# Fitting a nanobody to the loops of an alcohol dehydrogenase

A binder that covers a mixed surface has two chemical jobs: burying greasy side chains, and compensating polar groups for the water they lose. This site on a zinc-binding alcohol dehydrogenase from Pseudonocardiaceae posed both, with aromatic rings and prolines lying among charges and exposed backbone.

The target sequence was: MRAAVVEAPGSAPVPRERPGPGDGEVRVRVAAAPITPLDRLCASGASYFGPPAVPYVPGVQGVGTAADGRLVWFATPAGMAPGDGSMRESVTVPERDVVALPDGADPVLVAALGLSAVAEAWTRQAQGRADRRVVVDLTS

The starting binder, a 113-residue nanobody, was: DVQLQASGGGSVQAGGSLRLSCVASQNILLFYLMGWYRQVPGSQRERVALIFFSNTDYAGSVEGRFTISRDNAKNSIYLQMNNLKPEDSAVYYCRAFNDGDYWGQGTQVTVSS

Numbering runs sequentially along each chain, without an antibody scheme. All structures and binding effects here are model predictions, and experiments might show something different. A script chose the substitutions, building each mutant on the running best.

## CDR3 and the target's Thr36

The first mutant carried D99W in CDR3. What followed was an enhancement of predicted binding. The binder's Asp99 had only grazed the target's Thr36 and Pro37, whereas tryptophan packed against both. A broad ring probably suited the nonpolar face of proline better than a carboxylate, which is costly to take out of water.

Elsewhere, binder Ser54 gained a hydrogen bond to target Asp97, and binder Phe31 lost contact with target Gln61. D99W was carried forward.

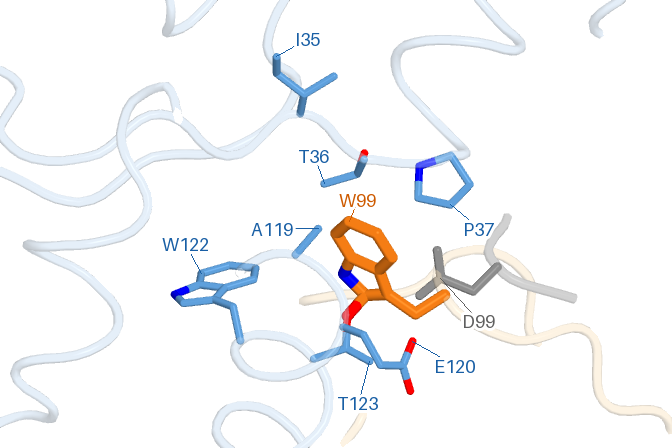
D99W, with the old side chain in gray, the new one in orange, and target residues including Thr36 and Pro37 in blue. These views use one predicted model apiece and draw its polar contacts as dashes; the discussion ignores those that don't recur across predictions.

Next door, the N98K mutant was predicted to perform far worse than the running best. The binder's Asn98 had hydrogen-bonded to target Thr36 and the backbone of Leu38, while also resting against Leu38. Lysine still touched Thr36 but bonded to target Gln61 instead, and other binder contacts with target Leu41, Tyr48 and Asp97 disappeared. A short amide can both donate and accept hydrogen bonds, an arrangement that the longer, donor-only lysine apparently could not reproduce. Asn98 stayed.

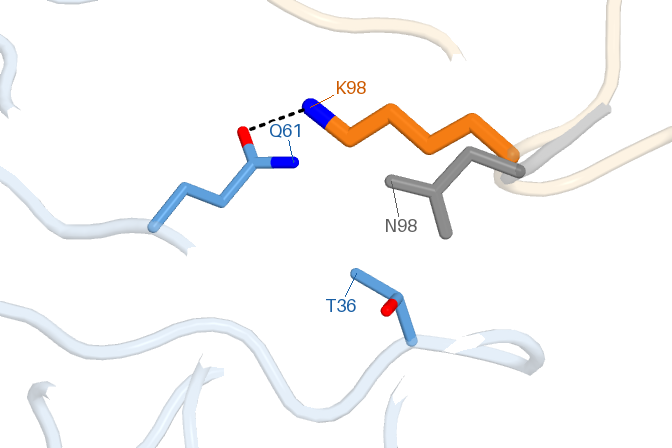
N98K beside target Thr36 and Gln61, with the old binder laid onto the new pose.

## CDR1 and the target's Trp73

With F31S in CDR1, the modelled interaction kept about the strength of the running best. The binder's Phe31 had leaned on target Trp73, while serine merely brushed target Gln61. Losing a whole ring at so little cost suggested that this aromatic contact contributed little overall. The running best was unchanged.

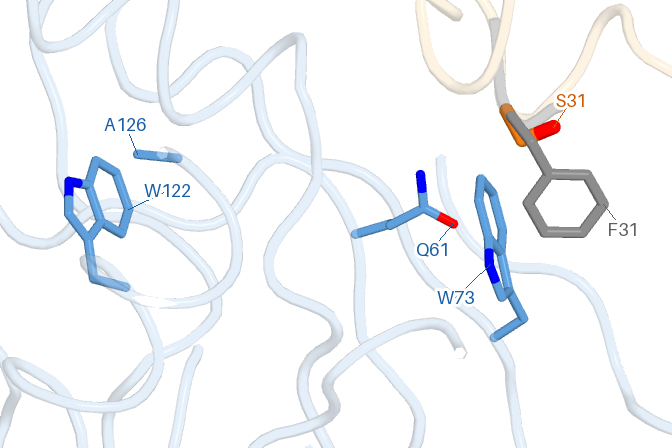
F31S among target Gln61, Trp73, Trp122 and Ala126.

A double CDR1 mutant, L30R with F31W, performed worse than the running best in the prediction. The binder's Leu30 had packed against target Trp73 and Val99, and arginine traded that for a hydrogen bond to the backbone of target Arg96. The new Trp31 lay against target Phe74, Ala75 and Val99 instead of Trp73. Neither position now covered Trp73, which may have mattered, but the blame could not be divided. Both substitutions were dropped.

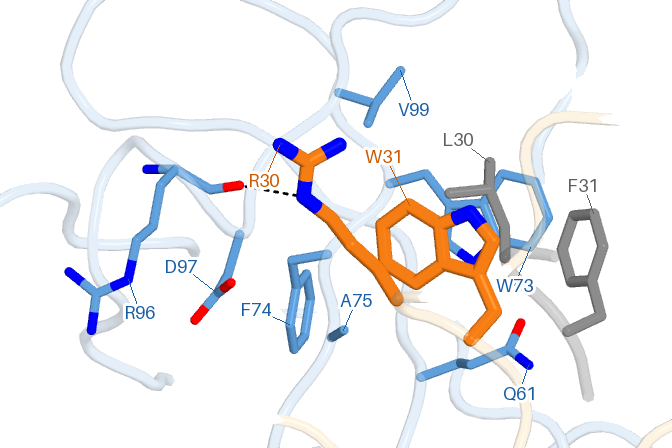
L30R and F31W with target residues including Trp73, Phe74, Ala75, Arg96 and Val99.

## CDR2 and its neighbours, from target Tyr48 to Pro77

The computed affinity of the N55Y mutant came out ahead of the running best. In CDR2, Asn55 had touched only target Pro77. Tyrosine kept that contact, reached target Phe49, Met80 and Ala81, and hydrogen-bonded to the Met80 backbone. A ring tipped with a hydroxyl seemed well matched to nonpolar side chains beside an accessible backbone.

The neighbours shifted too. Binder Leu30 and Phe52 picked up target Gln61, for example, while Phe52 let go of target Leu38. N55Y joined the running best.

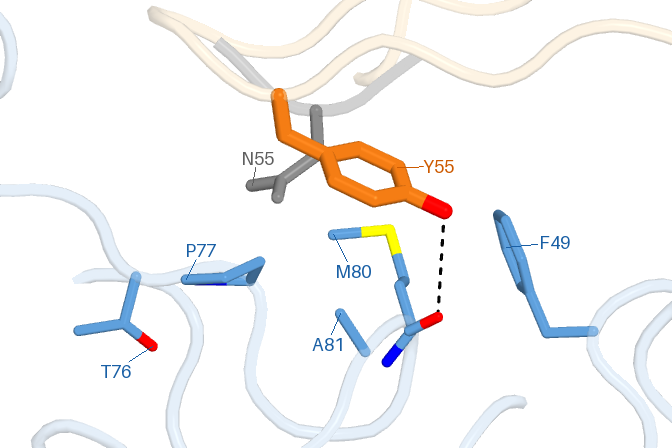
N55Y with target Phe49, Thr76, Pro77, Met80 and Ala81.

Given L50T, also in CDR2, the nanobody was expected to bind less readily. Its Leu50 had rested against target Tyr48 and Phe49, but threonine scarcely reached Phe49. Other contacts were both gained and lost, yet the simplest reading was that a short, beta-branched side chain left this aromatic pair poorly covered. Leu50 was retained.

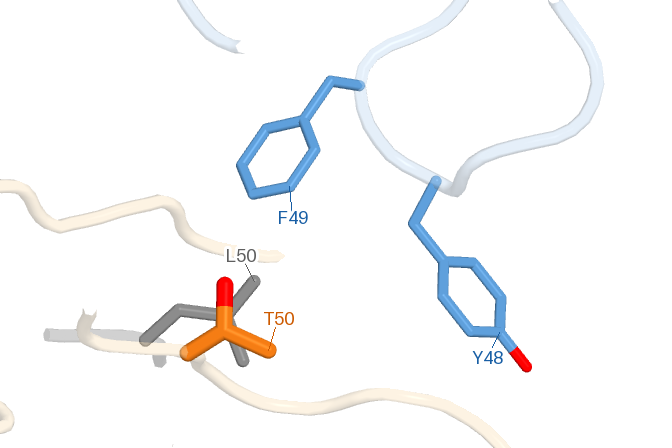
L50T beside target Tyr48 and Phe49.

The binder was then changed by F31S in CDR1 together with F53L in CDR2, and predicted binding improved. Like the phenylalanine before it, Ser31 touched target Trp73, and its backbone took over a hydrogen bond to target Gln61 from binder Leu30. Phe53 had contacted target Ala75, Asp97 and Val99, and leucine exchanged Val99 for Thr76 and Pro77. Binder Phe52 also gained packing against target Leu38 and Pro77.

F31S alone had been neutral, hinting that leucine's fit along the target loop helped. That comparison predated Tyr55, however, so the credit belonged to the pair. Both were carried forward.

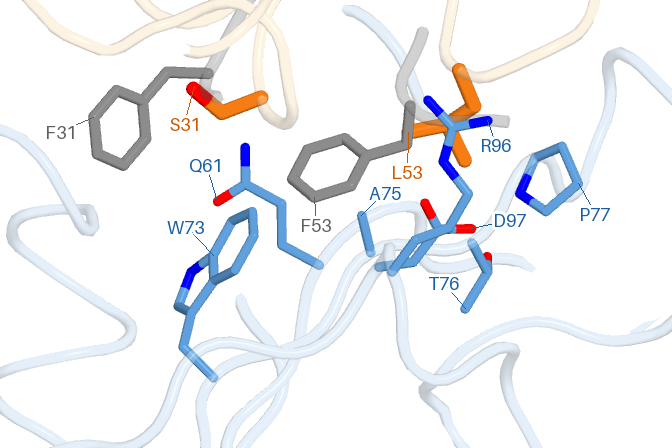
F31S and F53L with target residues including Gln61, Trp73, Ala75, Thr76, Pro77 and Asp97.

## Around the target's Val60 and Met80

Combining I28R in CDR1 with F52L in CDR2 gave a mutant predicted to perform far worse than the running best. The binder's Phe52 had spanned target Leu38, Val60, Pro77 and Met80, of which leucine kept only Met80. Binder Ile28 had had no consistent partner, and arginine just skimmed target Val99. The lost packing looked the likelier cause, although this pair could not prove it. Neither substitution was kept.

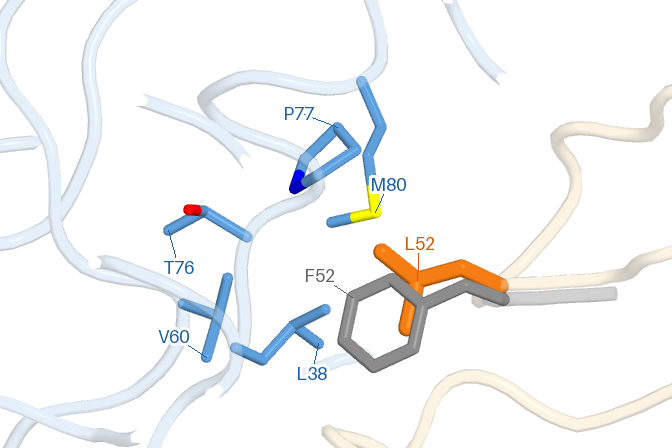
F52L among target Leu38, Val60, Thr76, Pro77 and Met80.

With F52T alone, the modelled interaction lost a great deal of strength. Threonine touched target Phe49 and Met80 but gave up Leu38, Val60 and Pro77. Hydrogen bonds to target Gln61 from the binder's Ser31 backbone and Trp99 also vanished. This time position 52 was isolated, and threonine was probably too small to fill the space. Phe52 remained.

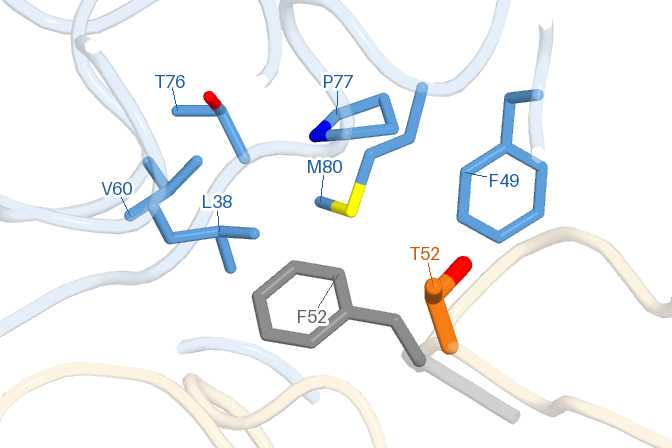
F52T with target Leu38, Phe49, Val60, Thr76, Pro77 and Met80.

The CDR2 mutant carrying F52R and D57S performed about on par with the running best in the model. Arg52 kept phenylalanine's contact with target Met80 and replaced the rest with hydrogen bonds to the backbones of target Val60 and Thr76. Binder Asp57 had lain against target Tyr48 and Phe49, while serine kept Phe49 and bonded to the Tyr48 backbone. Either both exchanges were even or their effects cancelled. The pair was not adopted.

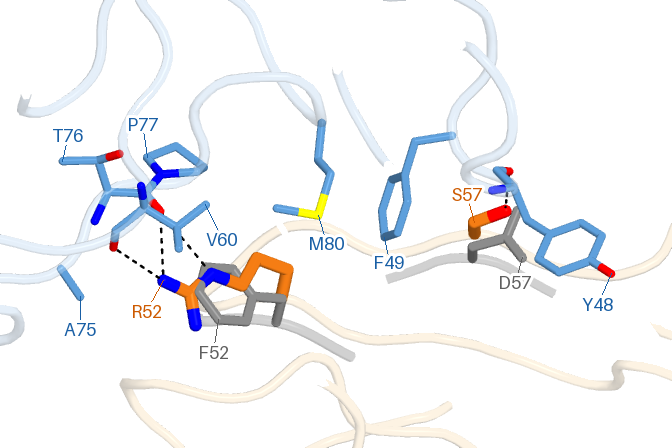
F52R and D57S with target residues including Tyr48, Phe49, Val60, Thr76 and Met80.

For F52R by itself, predicted affinity came out about even with the running best. Arginine made the same backbone bonds and Met80 contact, so it needed no rescue from Ser57. Unlike leucine or threonine, it reached target Val60, and its hydrogen bonds plausibly repaid the lost ring packing. With no net gain, Phe52 stayed.

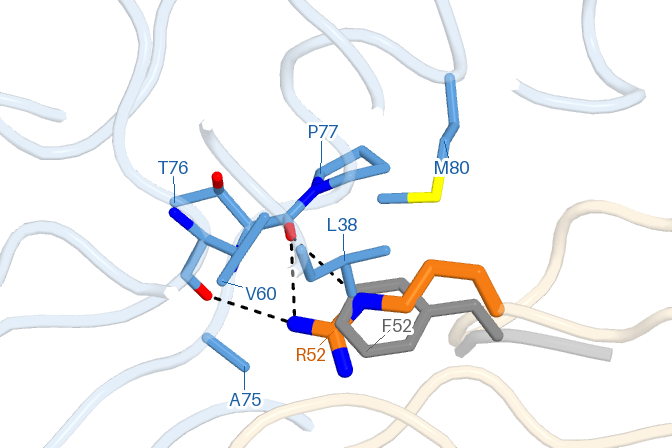
F52R among target Leu38, Val60, Ala75, Thr76, Pro77 and Met80.

## Around the target's Phe49 and Leu38

With L50R and Y55G in CDR2, the nanobody was expected to bind far less readily. Its Leu50 had covered target Tyr48 and Phe49, and its Tyr55 had covered target Pro77 and Ala81. The mutant could not be placed reliably on the target, so there were no new contacts to interpret. Adding a charge at one patch while stripping a ring from another may have removed too much support. Both substitutions were discarded.

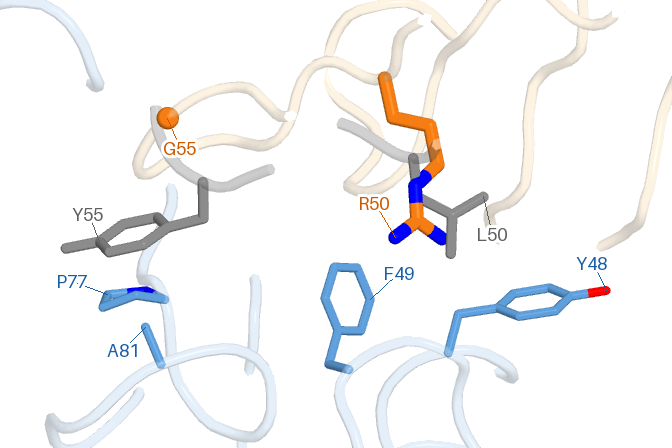
L50R and Y55G with target Tyr48, Phe49, Pro77 and Ala81.

Another mutant paired L33E in CDR1 with L50N in CDR2. There was essentially no net effect on predicted binding. Each new side chain kept the partners of the leucine it replaced: target Leu38 and Phe49 for Glu33, and target Tyr48 and Phe49 for Asn50. The binder's framework Tyr37 also regained contact with Tyr48. Set beside L50T, this suggested that covering the aromatic pair mattered more than being strictly hydrophobic. Both leucines were retained.

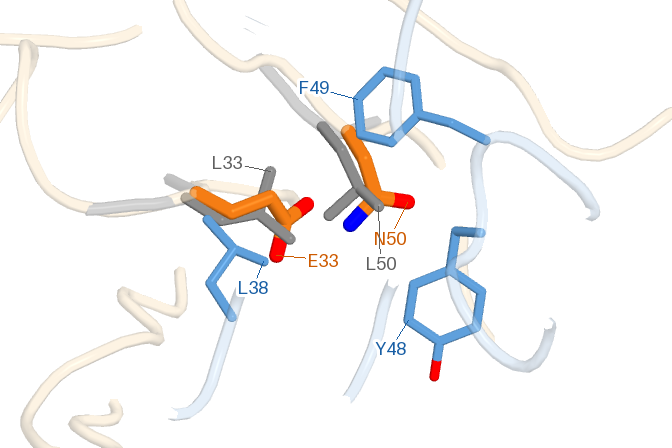
L33E and L50N beside target Leu38, Tyr48 and Phe49.

In CDR3, the F97L mutant was predicted to fare far worse than the running best. The binder's Phe97 had sat against Pro37, Leu38 and Leu41 on a target helix, whereas leucine made only glancing contact with the two leucines. The hydrogen bonds from binder Ser31 and Trp99 to target Gln61 were lost as well. Hydrophobicity alone was apparently insufficient without the ring's breadth, and Phe97 stayed.

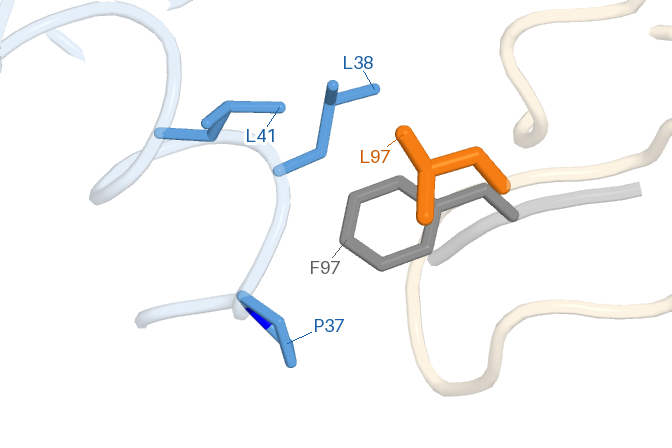
F97L with target Pro37, Leu38 and Leu41.

## The target's Trp73 to Pro77 stretch and Asp97

With S31L in CDR1 and F52Y in CDR2, the computed interaction lost strength against the running best. Leu31 preserved serine's backbone bond to target Gln61 and its contact with Trp73. Tyr52 still packed against target Leu38, Pro77 and Met80, and swapped Val60 packing for hydrogen bonds to the Val60 and Thr76 backbones. These contacts did not explain the decline, and neither substitution was tested alone. Both were set aside.

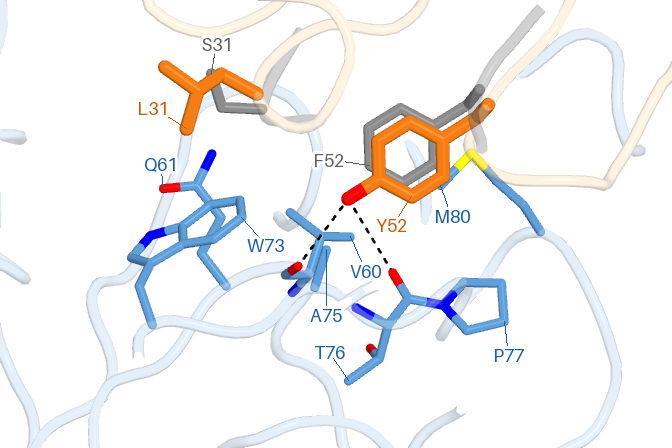
S31L and F52Y with target residues including Val60, Gln61, Trp73, Thr76, Pro77 and Met80.

The L53E mutant, altered in CDR2, performed far worse than the running best in the prediction. The binder's Leu53 had fitted against target Ala75, Thr76, Pro77 and Asp97. Glutamate held on to Ala75 alone and put its negative charge near that of Asp97, while binder Ser31 and Trp99 lost their bonds to target Gln61. Repulsion probably compounded the loss of packing, and Leu53 was kept.

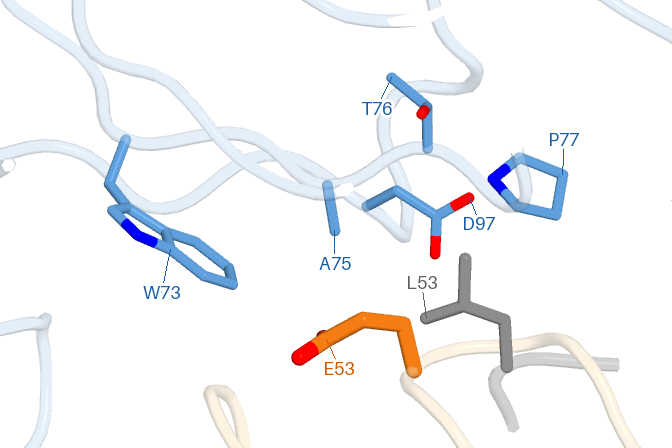
L53E with target Trp73, Ala75, Thr76, Pro77 and Asp97.

## The interface as a whole

The best design overall carried F31S, F53L, N55Y and D99W. It was predicted to bind far better than the starting nanobody, and its interface was modelled with confidence.

Its sequence was: DVQLQASGGGSVQAGGSLRLSCVASQNILLSYLMGWYRQVPGSQRERVALIFLSYTDYAGSVEGRFTISRDNAKNSIYLQMNNLKPEDSAVYYCRAFNWGDYWGQGTQVTVSS

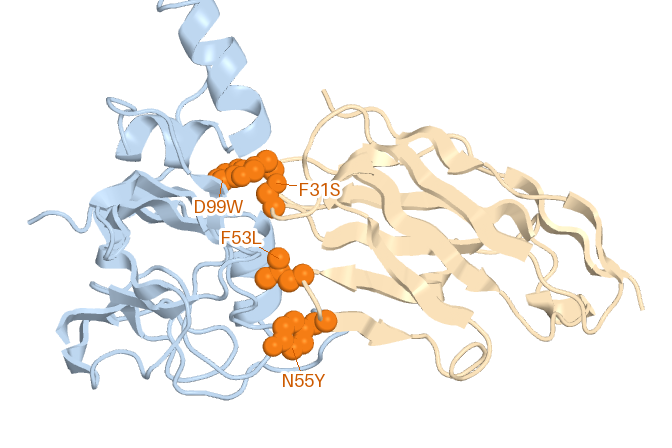
The final complex, with the target in pale blue, the binder in pale orange and the substituted side chains as orange spheres.

In the binder's CDR3, the predictions favored phenylalanine at 97 against the target helix, asparagine at 98 bonding to target Thr36 and the Leu38 backbone, and tryptophan at 99 over target Pro37. In CDR2, they favored a long reach at 52, from phenylalanine or equally arginine, with tyrosine at 55 and leucine at 53 (introduced alongside Ser31) around target Pro77. Binder position 31 did not need a ring, and positions 33 and 50 accepted a polar pair that preserved their packing.

The changes to avoid, according to the predictions, were smaller side chains at binder positions 52 and 97, lysine at 98, a residue at 50 that uncovered target Tyr48 and Phe49, and a negative charge at 53 beside target Asp97.